# Minibinder mutants against a B12-binding domain-containing protein

The target is a B12-binding domain-containing protein from Bacillales.

Target sequence: MQQAEILASLLLEGNSVKVWENIQKHPELSRIEVYQNLITPAMQHIGHLWETNQITVADEHLATATCDFVLSKLAYQSEKRQSSQKAMFLCLDGEQHYIGLKMVNSLFEEHGWETKYFGPSLPLEYALKTAKDWKPSVIGLSVTIVYHLPKLKEYAEAFAKLPHKPAVILGGRLAGKYDLLPYCSDRTVILKDLPETKKWLQNYEAGGQQNAIF

Starting binder sequence: GEQELLKKAEEMYFKFGPKKLLELFKENPKELEDIARDFAKENGVDPDAYVNFIFYEFAIRVYSSSVV

Predicted structure:
């Protein structure tokens, strides 16, 4: 927690160089541990400061942009891609909370997947066009507030009708806090955090590996 | 707890229309507060906690990019 608060302070300064240097002081941490033990708690702390009026919306946006840059730099250093599998990641139309989804995208890239990361607020029409044309094996969604639940249902139902039958993984703030099953399809897997997502991904790959041996 | 507040928020959005409530948040927040407070009282939830929760949920929707 103290390390996460220090990192949050640097993010709030908008100082990507100091943020990077601080992360590099932890060479014992894997990239997922950096995400889980440093980045996520730091961004959660910033969210709390905003919630309690200790920072402005401008401060919060600057920290998010700084975090976004640093996450891109961490992902760029990923070594190789070995999978022919494809994943696309998007936030529902009107959903602006993309940092968690960006980390999931980077996890898939680390495992060698080809990804298309669309970030915040992708309308369903455009998500469907990409999914139909590109045929990803996995579509990743996030939901942060109950306001978006009708849209979540709309997206989940639409993706379930795709002929290539992609798996739909669903995370975000609500995934660990609310019963999302009524808004999901039989293709939807709810994943509450990065460790659970990594475990799911490893099992998914093992299933595909097993089939390929035949 | 928070799960009960989320459940009541979903019920309130269904009853009143989420788009209408969002418009009230933006244009007439006192009316949104009154609706949320009355809804909390009718449903046995602490009205002050519920109002604060509802305004936070809409503030996230309108203003935040940092929630993870």
């Amino acid at each position: 927690m103290q390390q996460a608060e220090i990192l949050a302070s640097l993010l709030l300064e908008g100082n990507s160089v100091k943020v990077w240097e601080n992360i590099q002081k932890h060479p014992e941490l894997s990239r997922i541990e950096v995400y889980q033990n440093l980045i996520t708690p730091a961004m959660q702390h910033i969210g709390h400061l905003w919630e309690t009026n200790q920072i402005t919306v401008a401060d919060e946006h600057l920290a998010t942009a700084t975090c976004d840059f640093v996450l891109s730099k961490l992902a760029y250093q990923s070594e190789k891609r070995q999978s022919s599998q494809k994943a696309m990641f998007l936030c529902l139309d009107g959903e602006q909370h993309y940092i968690g989804l960006k980390m999931v995208n980077s996890l898939f890239e680390e495992h060698g997947w080809e990804t298309k990361y669309f970030g915040p607020s992708l309308p369903l029409e455009y998500a469907l066009k990409t999914a139909k044309d590109w045929k990803p094996s996995v579509i990743g969604l996030s939901v942060t507030i109950v306001y978006h639940l009708p849209k979540l249902k709309e997206y989940a139902e639409a993706f379930a009708k795709l002929p290539h039958k992609p798996a739909v993984i669903l995370g975000g703030r609500l995934a660990g806090k609310y019963d999302l099953l009524p808004y999901c399809s039989d293709r939807t897997v709810i994943l509450k955090d990065l460790p659970e997502t990594k475990k799911w991904l490893q099992n998914y790959e093992a299933g595909g590996q097993q089939n390929a041996i035949f | 707890g928070e799960q009960e507040l989320l459940k009541k928020a979903e019920e309130m959005y269904f009853k009143f229309g989420p788009k209408k409530l969002l418009e009230l948040f933006k244009e007439n927040p006192k009316e949104l507060e009154d609706i949320a407070r009355d809804f909390a009282k009718e449903n046995g939830v602490d009205p002050d906690a519920y109002v604060n929760f509802i305004f936070y949920e809409f503030a996230i929707r309108v203003y935040s990019s940092s929630v993870v």

All structures and binding effects here are computed predictions, not measurements.

## 1. L6E+Y63M

In binder helix 1, L6 rests against target V146, L174, K177 and Y178. In helix 4, Y63 contacts target W50 and makes a backbone hydrogen bond to target H61. Predicted binding for L6E+Y63M shows a loss relative to the starting design, which remains the running best.

The mutant cannot be placed reliably on the target. A charge in the largely nonpolar surroundings of position 6 may be costly, but the two mutations cannot be separated.

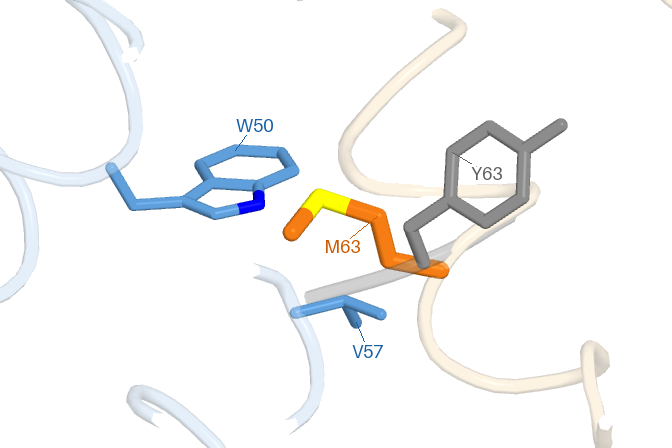
Y63M overlaid on the earlier pose near target W50 and V57, with the old side chain gray, the new one orange and target residues blue. Here and below, any dashes link polar atoms that lie close in one sampled model; the discussion ignores those that don't recur across predictions.

## 2. E10L

Binder E10, in helix 1, lies against target Y178 and Y183 and hydrogen-bonds to both. With E10L, the binder is predicted to hold the target far more firmly, and this mutant becomes the running best.

L10 gives up those hydrogen bonds and settles against target V146, L149 and Y183. This hydrophobic patch probably suits leucine better than a carboxylate, which is costly to remove from water.

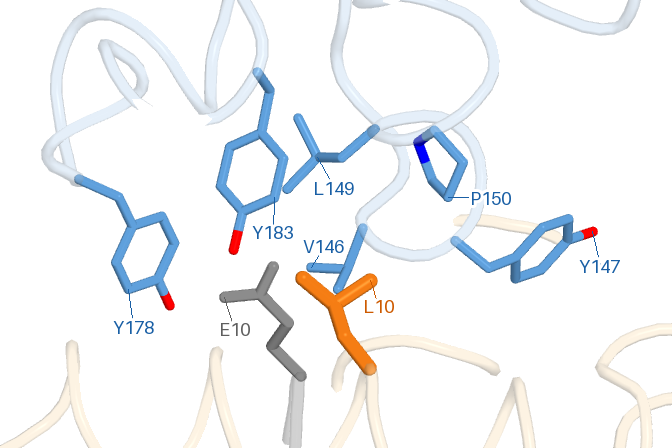
E10L among target V146, L149, Y178 and Y183.

## 3. Q3H

Binder Q3, early in helix 1, touches target D179 and hydrogen-bonds to its backbone. Under Q3H, predicted binding is worse, so Q3 stays.

H3 only grazes target Y178 and D179. The shorter, stiffer histidine likely cannot place a donor where glutamine does.

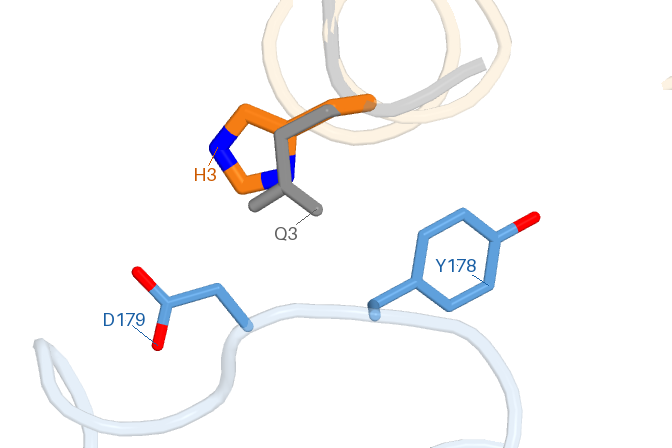
Q3H beside target Y178 and D179.

## 4. Y56W

In helix 4, binder Y56 leans on target E51 and hydrogen-bonds to it. The computed outcome of Y56W is a loss of binding, and the mutation is dropped.

W56 contacts target W50 and E51, but without the hydrogen bond. The larger ring apparently does not make up for the tyrosine hydroxyl.

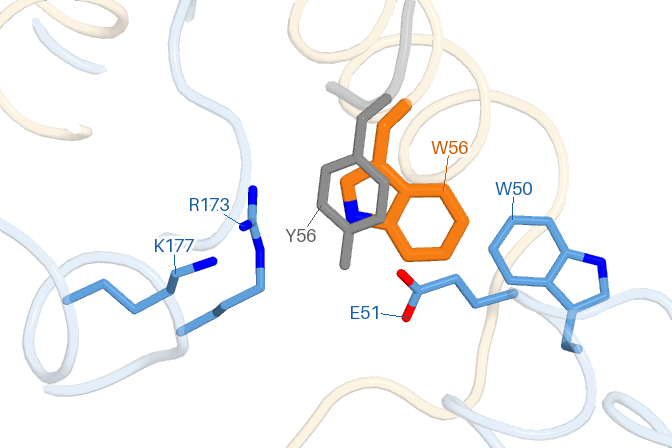
Y56W with target W50, E51, R173 and K177.

## 5. L10Y+S65G

Binder L10 sits against target V146, L149 and Y183, while S65, in the binder's C-terminal loop, hydrogen-bonds to target E60 and T64 through both side chain and backbone. L10Y+S65G appears detrimental to predicted binding and is not kept.

Y10 loses target V146, and G65 retains only the backbone bond to target E60. Tyrosine may fit the patch poorly, or glycine may loosen the loop.

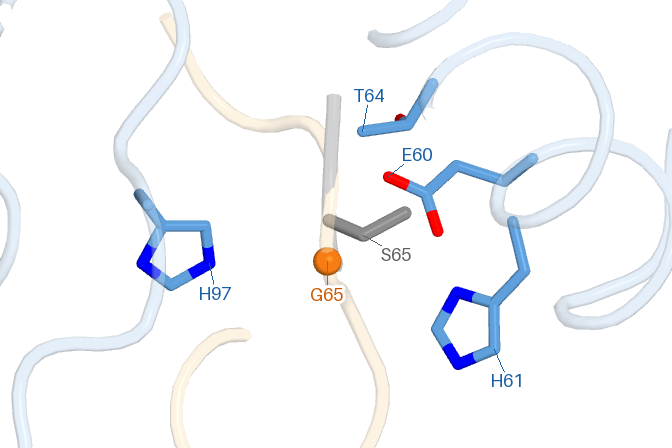
S65G near target E60, H61, T64 and H97.

## 6. Y56R+A59V

Binder Y56 hydrogen-bonds to target E51, and A59, a turn along helix 4, touches target W50. For Y56R+A59V, the modelled result is a loss of binding relative to the running best.

R56 hydrogen-bonds to target Y178 but lies near the positive target residues R173 and K177. V59 meets target E51 instead of W50, and the binder's loop loses hydrogen bonds. Charge repulsion is a plausible cause, though valine's bulk may contribute.

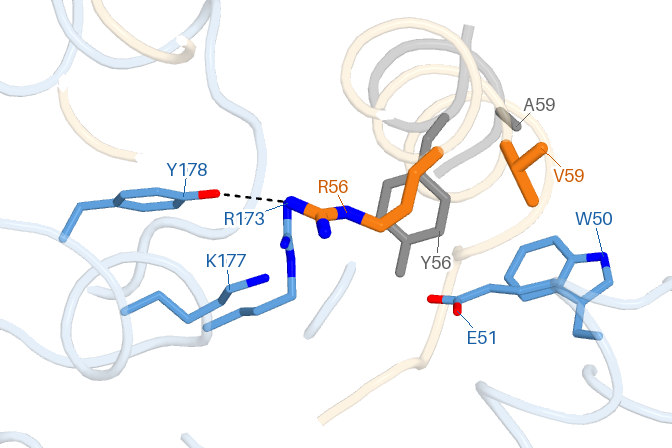
Y56R+A59V among target W50, E51, R173, K177 and Y178.

## 7. Y13I+S64L

Binder Y13, in helix 1, covers target V146 and Y147. Loop residue S64 touches target W50 and hydrogen-bonds to target E60 and, through the backbone, H97. With Y13I+S64L, the binder is expected to hold the target less firmly, so neither mutation is kept.

The binder shifts on the target, with I13 retaining only target Y147 and L64 meeting target H97 and T144. Lost aromatic surface and lost polar anchoring could each be responsible.

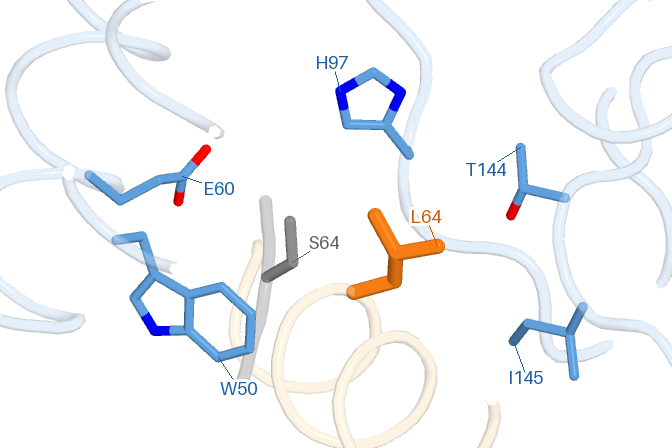
S64L with target W50, E60, H97 and T144.

## 8. S65P

Binder S65 ties the loop to target E60 and T64 through hydrogen bonds. Under S65P, predicted binding is essentially unaffected, and the running best stands.

P65 contacts target W50 and E60 and makes a backbone hydrogen bond to target H97, the same partners that binder S64 now loses. The loop seems to rearrange, trading one set of contacts for a comparable one.

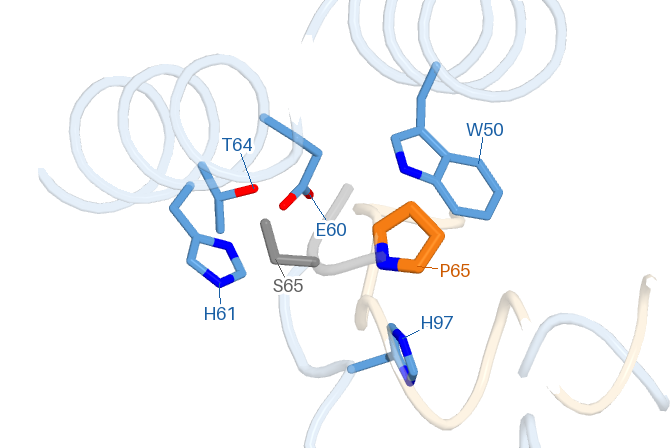
S65P near target W50, E60, T64 and H97.

## 9. F53I

Binder F53, in helix 4, rests on target Y178. The predicted outcome of F53I is a loss of binding, so F53 stays.

I53 finds no consistent partner on the target, and binder Q3 loses its hold on target D179. Isoleucine probably lacks the reach of the phenyl ring.

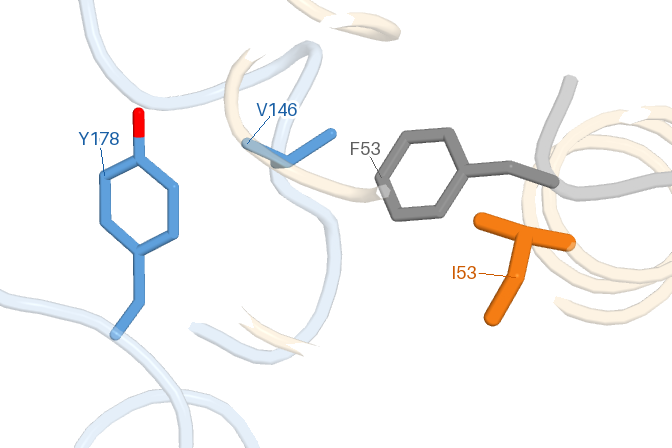
F53I beside target V146 and Y178.

## 10. L6F

In the running best, binder L6 nestles among target V146, L149 and Y178. L6F appears strongly detrimental to modelled binding and is set aside.

F6 touches the same residues, so its contacts do not explain the size of the loss. A rigid ring may crowd a space that suits leucine.

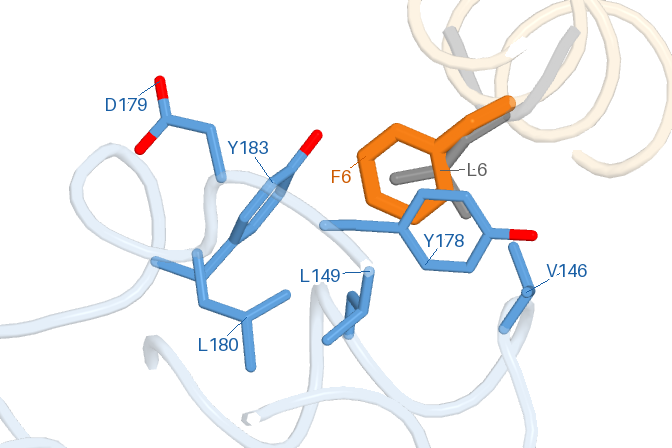
L6F among target V146, L149 and Y178.

## 11. Y63W

Binder Y63, at the end of helix 4, lies across target W50 and V57. Computed binding for Y63W shows a loss relative to the running best.

W63 keeps only target W50, and binder S64 and S65 lose hydrogen bonds to target E60 and T64, respectively. The larger indole may disturb the adjoining loop.

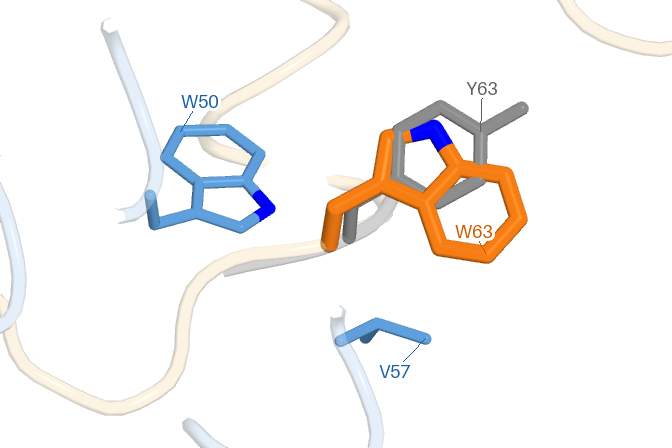
Y63W against target W50 and V57.

## 12. F58V

Binder F58, in helix 4, presses against target Y147. With F58V, the binder is predicted to hold the target far less firmly, and F58 is retained.

V58 touches target V146 and Y147, but binder Y13 loses target V146, and binder Y56 and R61 lose hydrogen bonds. The phenyl ring may both cover target Y147 and brace neighboring side chains, which valine is too small to do.

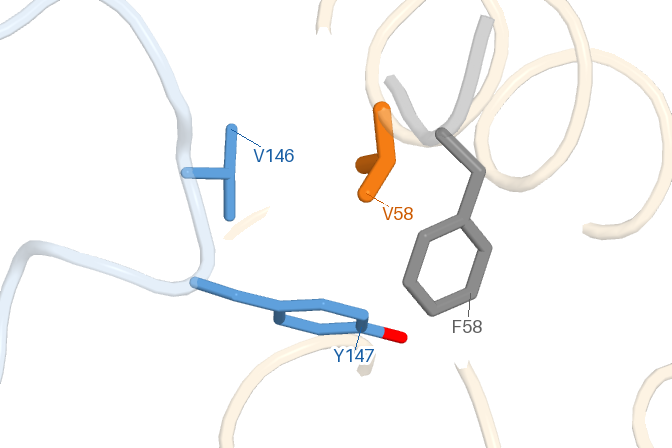
F58V near target V146 and Y147, with the old binder overlaid on the new pose.

## 13. L6F+F58P

Binder L6 contacts target V146, L149 and Y178, and binder F58 contacts target Y147. Under L6F+F58P, predicted binding is far worse, and the running best is unchanged.

No dependable binding arrangement emerges. L6F alone already gives a large predicted loss, so the share of F58P is unknown, although proline removes the ring and is likely to distort helix 4.

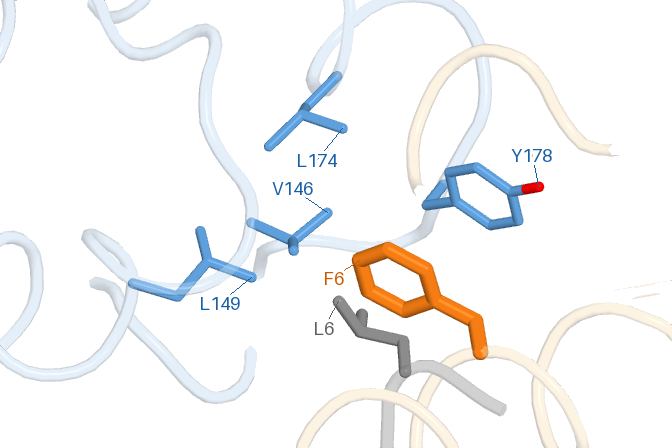
L6F with target V146, L149, L174 and Y178.

## 14. I60L+S65K

Binder I60, in helix 4, touches target W50 and R173, while binder S65 hydrogen-bonds to target E60 and T64. The computed outcome of I60L+S65K is a gain in binding, and both mutations join E10L in the running best.

L60 adds contact with target I145 and a backbone hydrogen bond to target H97. K65 keeps the backbone bond to target E60 and lies along target H61 and T64. Leucine's shape may seat the helix better, and lysine may suit the nearby acid, but neither mutation is tested alone.

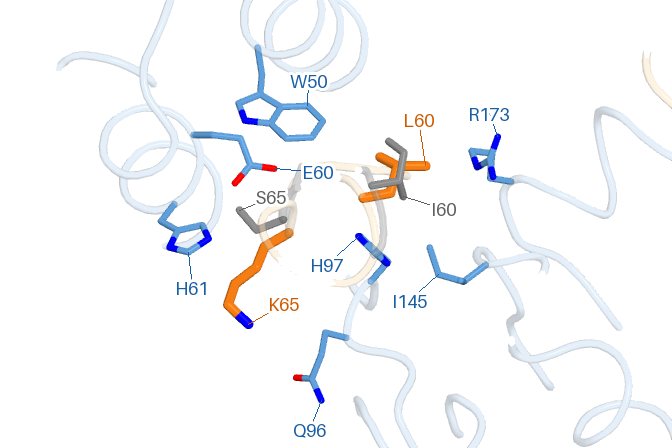
I60L+S65K among target W50, E60, H61, H97 and I145.

## 15. R61L

Binder R61, in helix 4, lies against target I145 and Y147. R61L appears beneficial to predicted binding and is carried into the running best.

L61 keeps both partners and adds target H148. In the preceding design the arginine makes no hydrogen bond to the target, so leucine probably supplies the useful nonpolar surface without partly burying a charge.

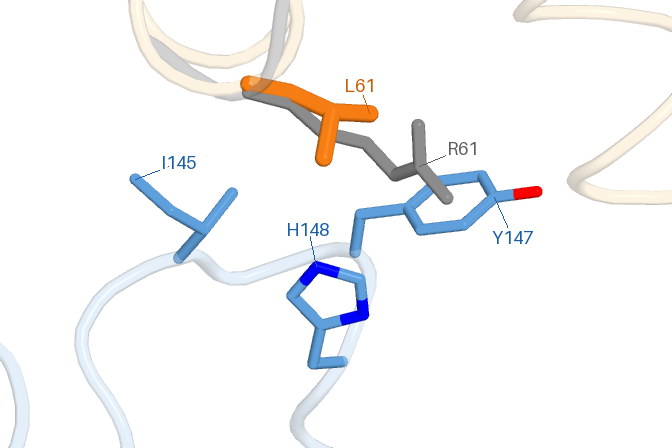
R61L beside target I145, Y147 and H148.

## 16. K7E

Binder K7, in helix 1, only brushes target Y183. For K7E, the predicted binding result is parity with the running best, which keeps K7.

E7 makes the same glancing contact. The position seems too peripheral for a charge reversal to matter.

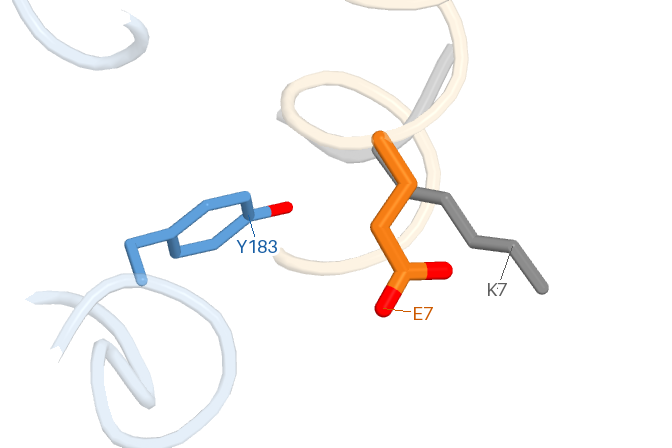
K7E near target Y183.

## 17. Y63I

Binder Y63 still spans target W50 and V57. With Y63I, the modelled binder holds the target far less firmly, so tyrosine stays.

I63 reaches the same residues, and binder V68 loses target I99, which hardly accounts for so large a drop. Taken with Y63W, the result suggests that tyrosine's particular size and flat shape matter here.

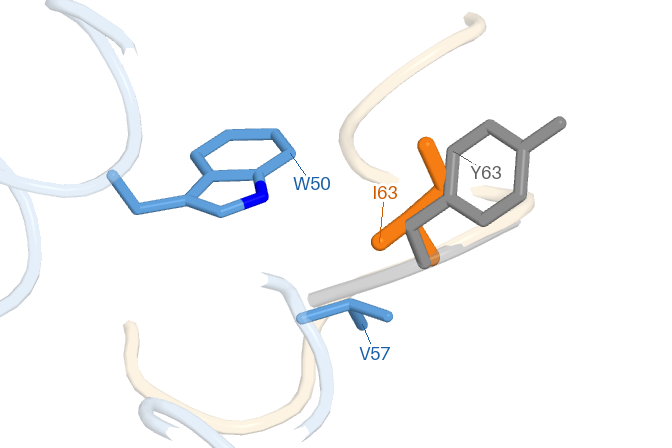
Y63I against target W50 and V57.

## 18. E57R

Binder E57, in helix 4, forms a salt bridge with target R173, touches target V146 and hydrogen-bonds to that valine's backbone. Under E57R, predicted binding is far worse, and E57 is kept.

The mutant's position on the target is too uncertain to assign contacts. Arginine likely replaces attraction to target R173 with repulsion, and its side chain cannot accept a hydrogen bond from a backbone amide.

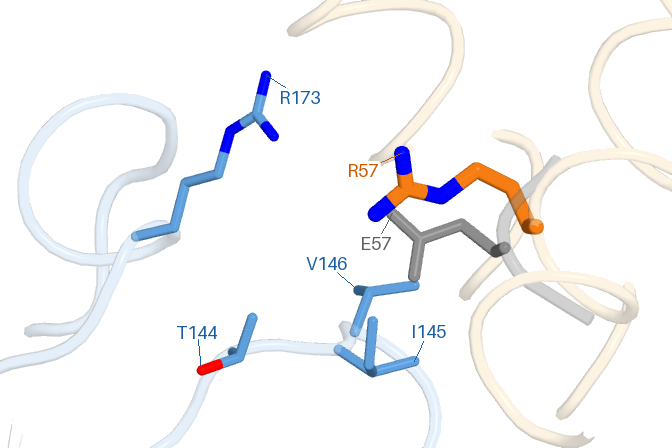
E57R with target T144, I145, V146 and R173.

## The best design and what the target favors

The best design carries E10L+I60L+R61L+S65K. It is predicted to bind far better than the start, and its interface is modelled with confidence.

Final binder sequence: GEQELLKKALEMYFKFGPKKLLELFKENPKELEDIARDFAKENGVDPDAYVNFIFYEFALLVYSKSVV

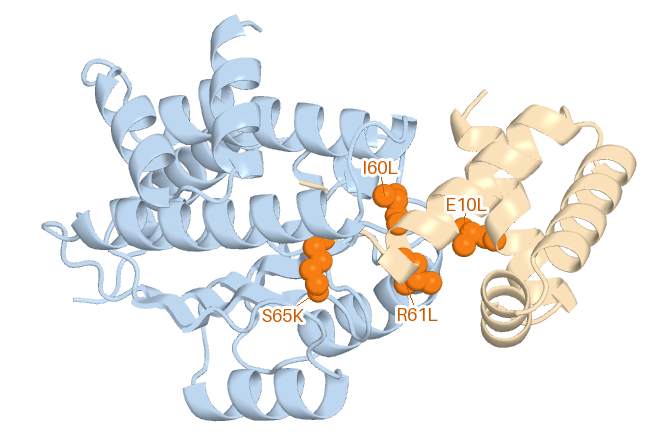
The whole final complex, with the target pale blue, the binder pale orange and side chains that differ from the start as orange spheres.

The predictions favor closely fitted nonpolar side chains around target I145, V146, Y147 and L149. On the binder, that means leucine at 6, 10 and 61 and phenylalanine at 53 and 58. Binder Y13 covers the same surface, though it is changed only in a double mutant. Near target W50, tyrosine is preferred at binder position 63, and binder L60 and K65 are favored as a pair.

The favored polar contacts are specific: binder E57 with target R173 and the V146 backbone, binder Q3 with the target D179 backbone, and the binder's loop at 64 to 66 with target E60. Tyrosine at binder position 56 suits target E51. Binder position 7 tolerates a charge reversal, and 65 tolerates proline.

The predictions disfavor charge on the hydrophobic surface, as with binder E10 and R61, and positive residues facing target R173. They also disfavor larger rings at binder positions 6, 56 and 63, and small branched replacements for the aromatics at 53, 58 and 63. Shape seems to matter as much as hydrophobicity, since a side chain can touch the same partners and still weaken predicted binding sharply.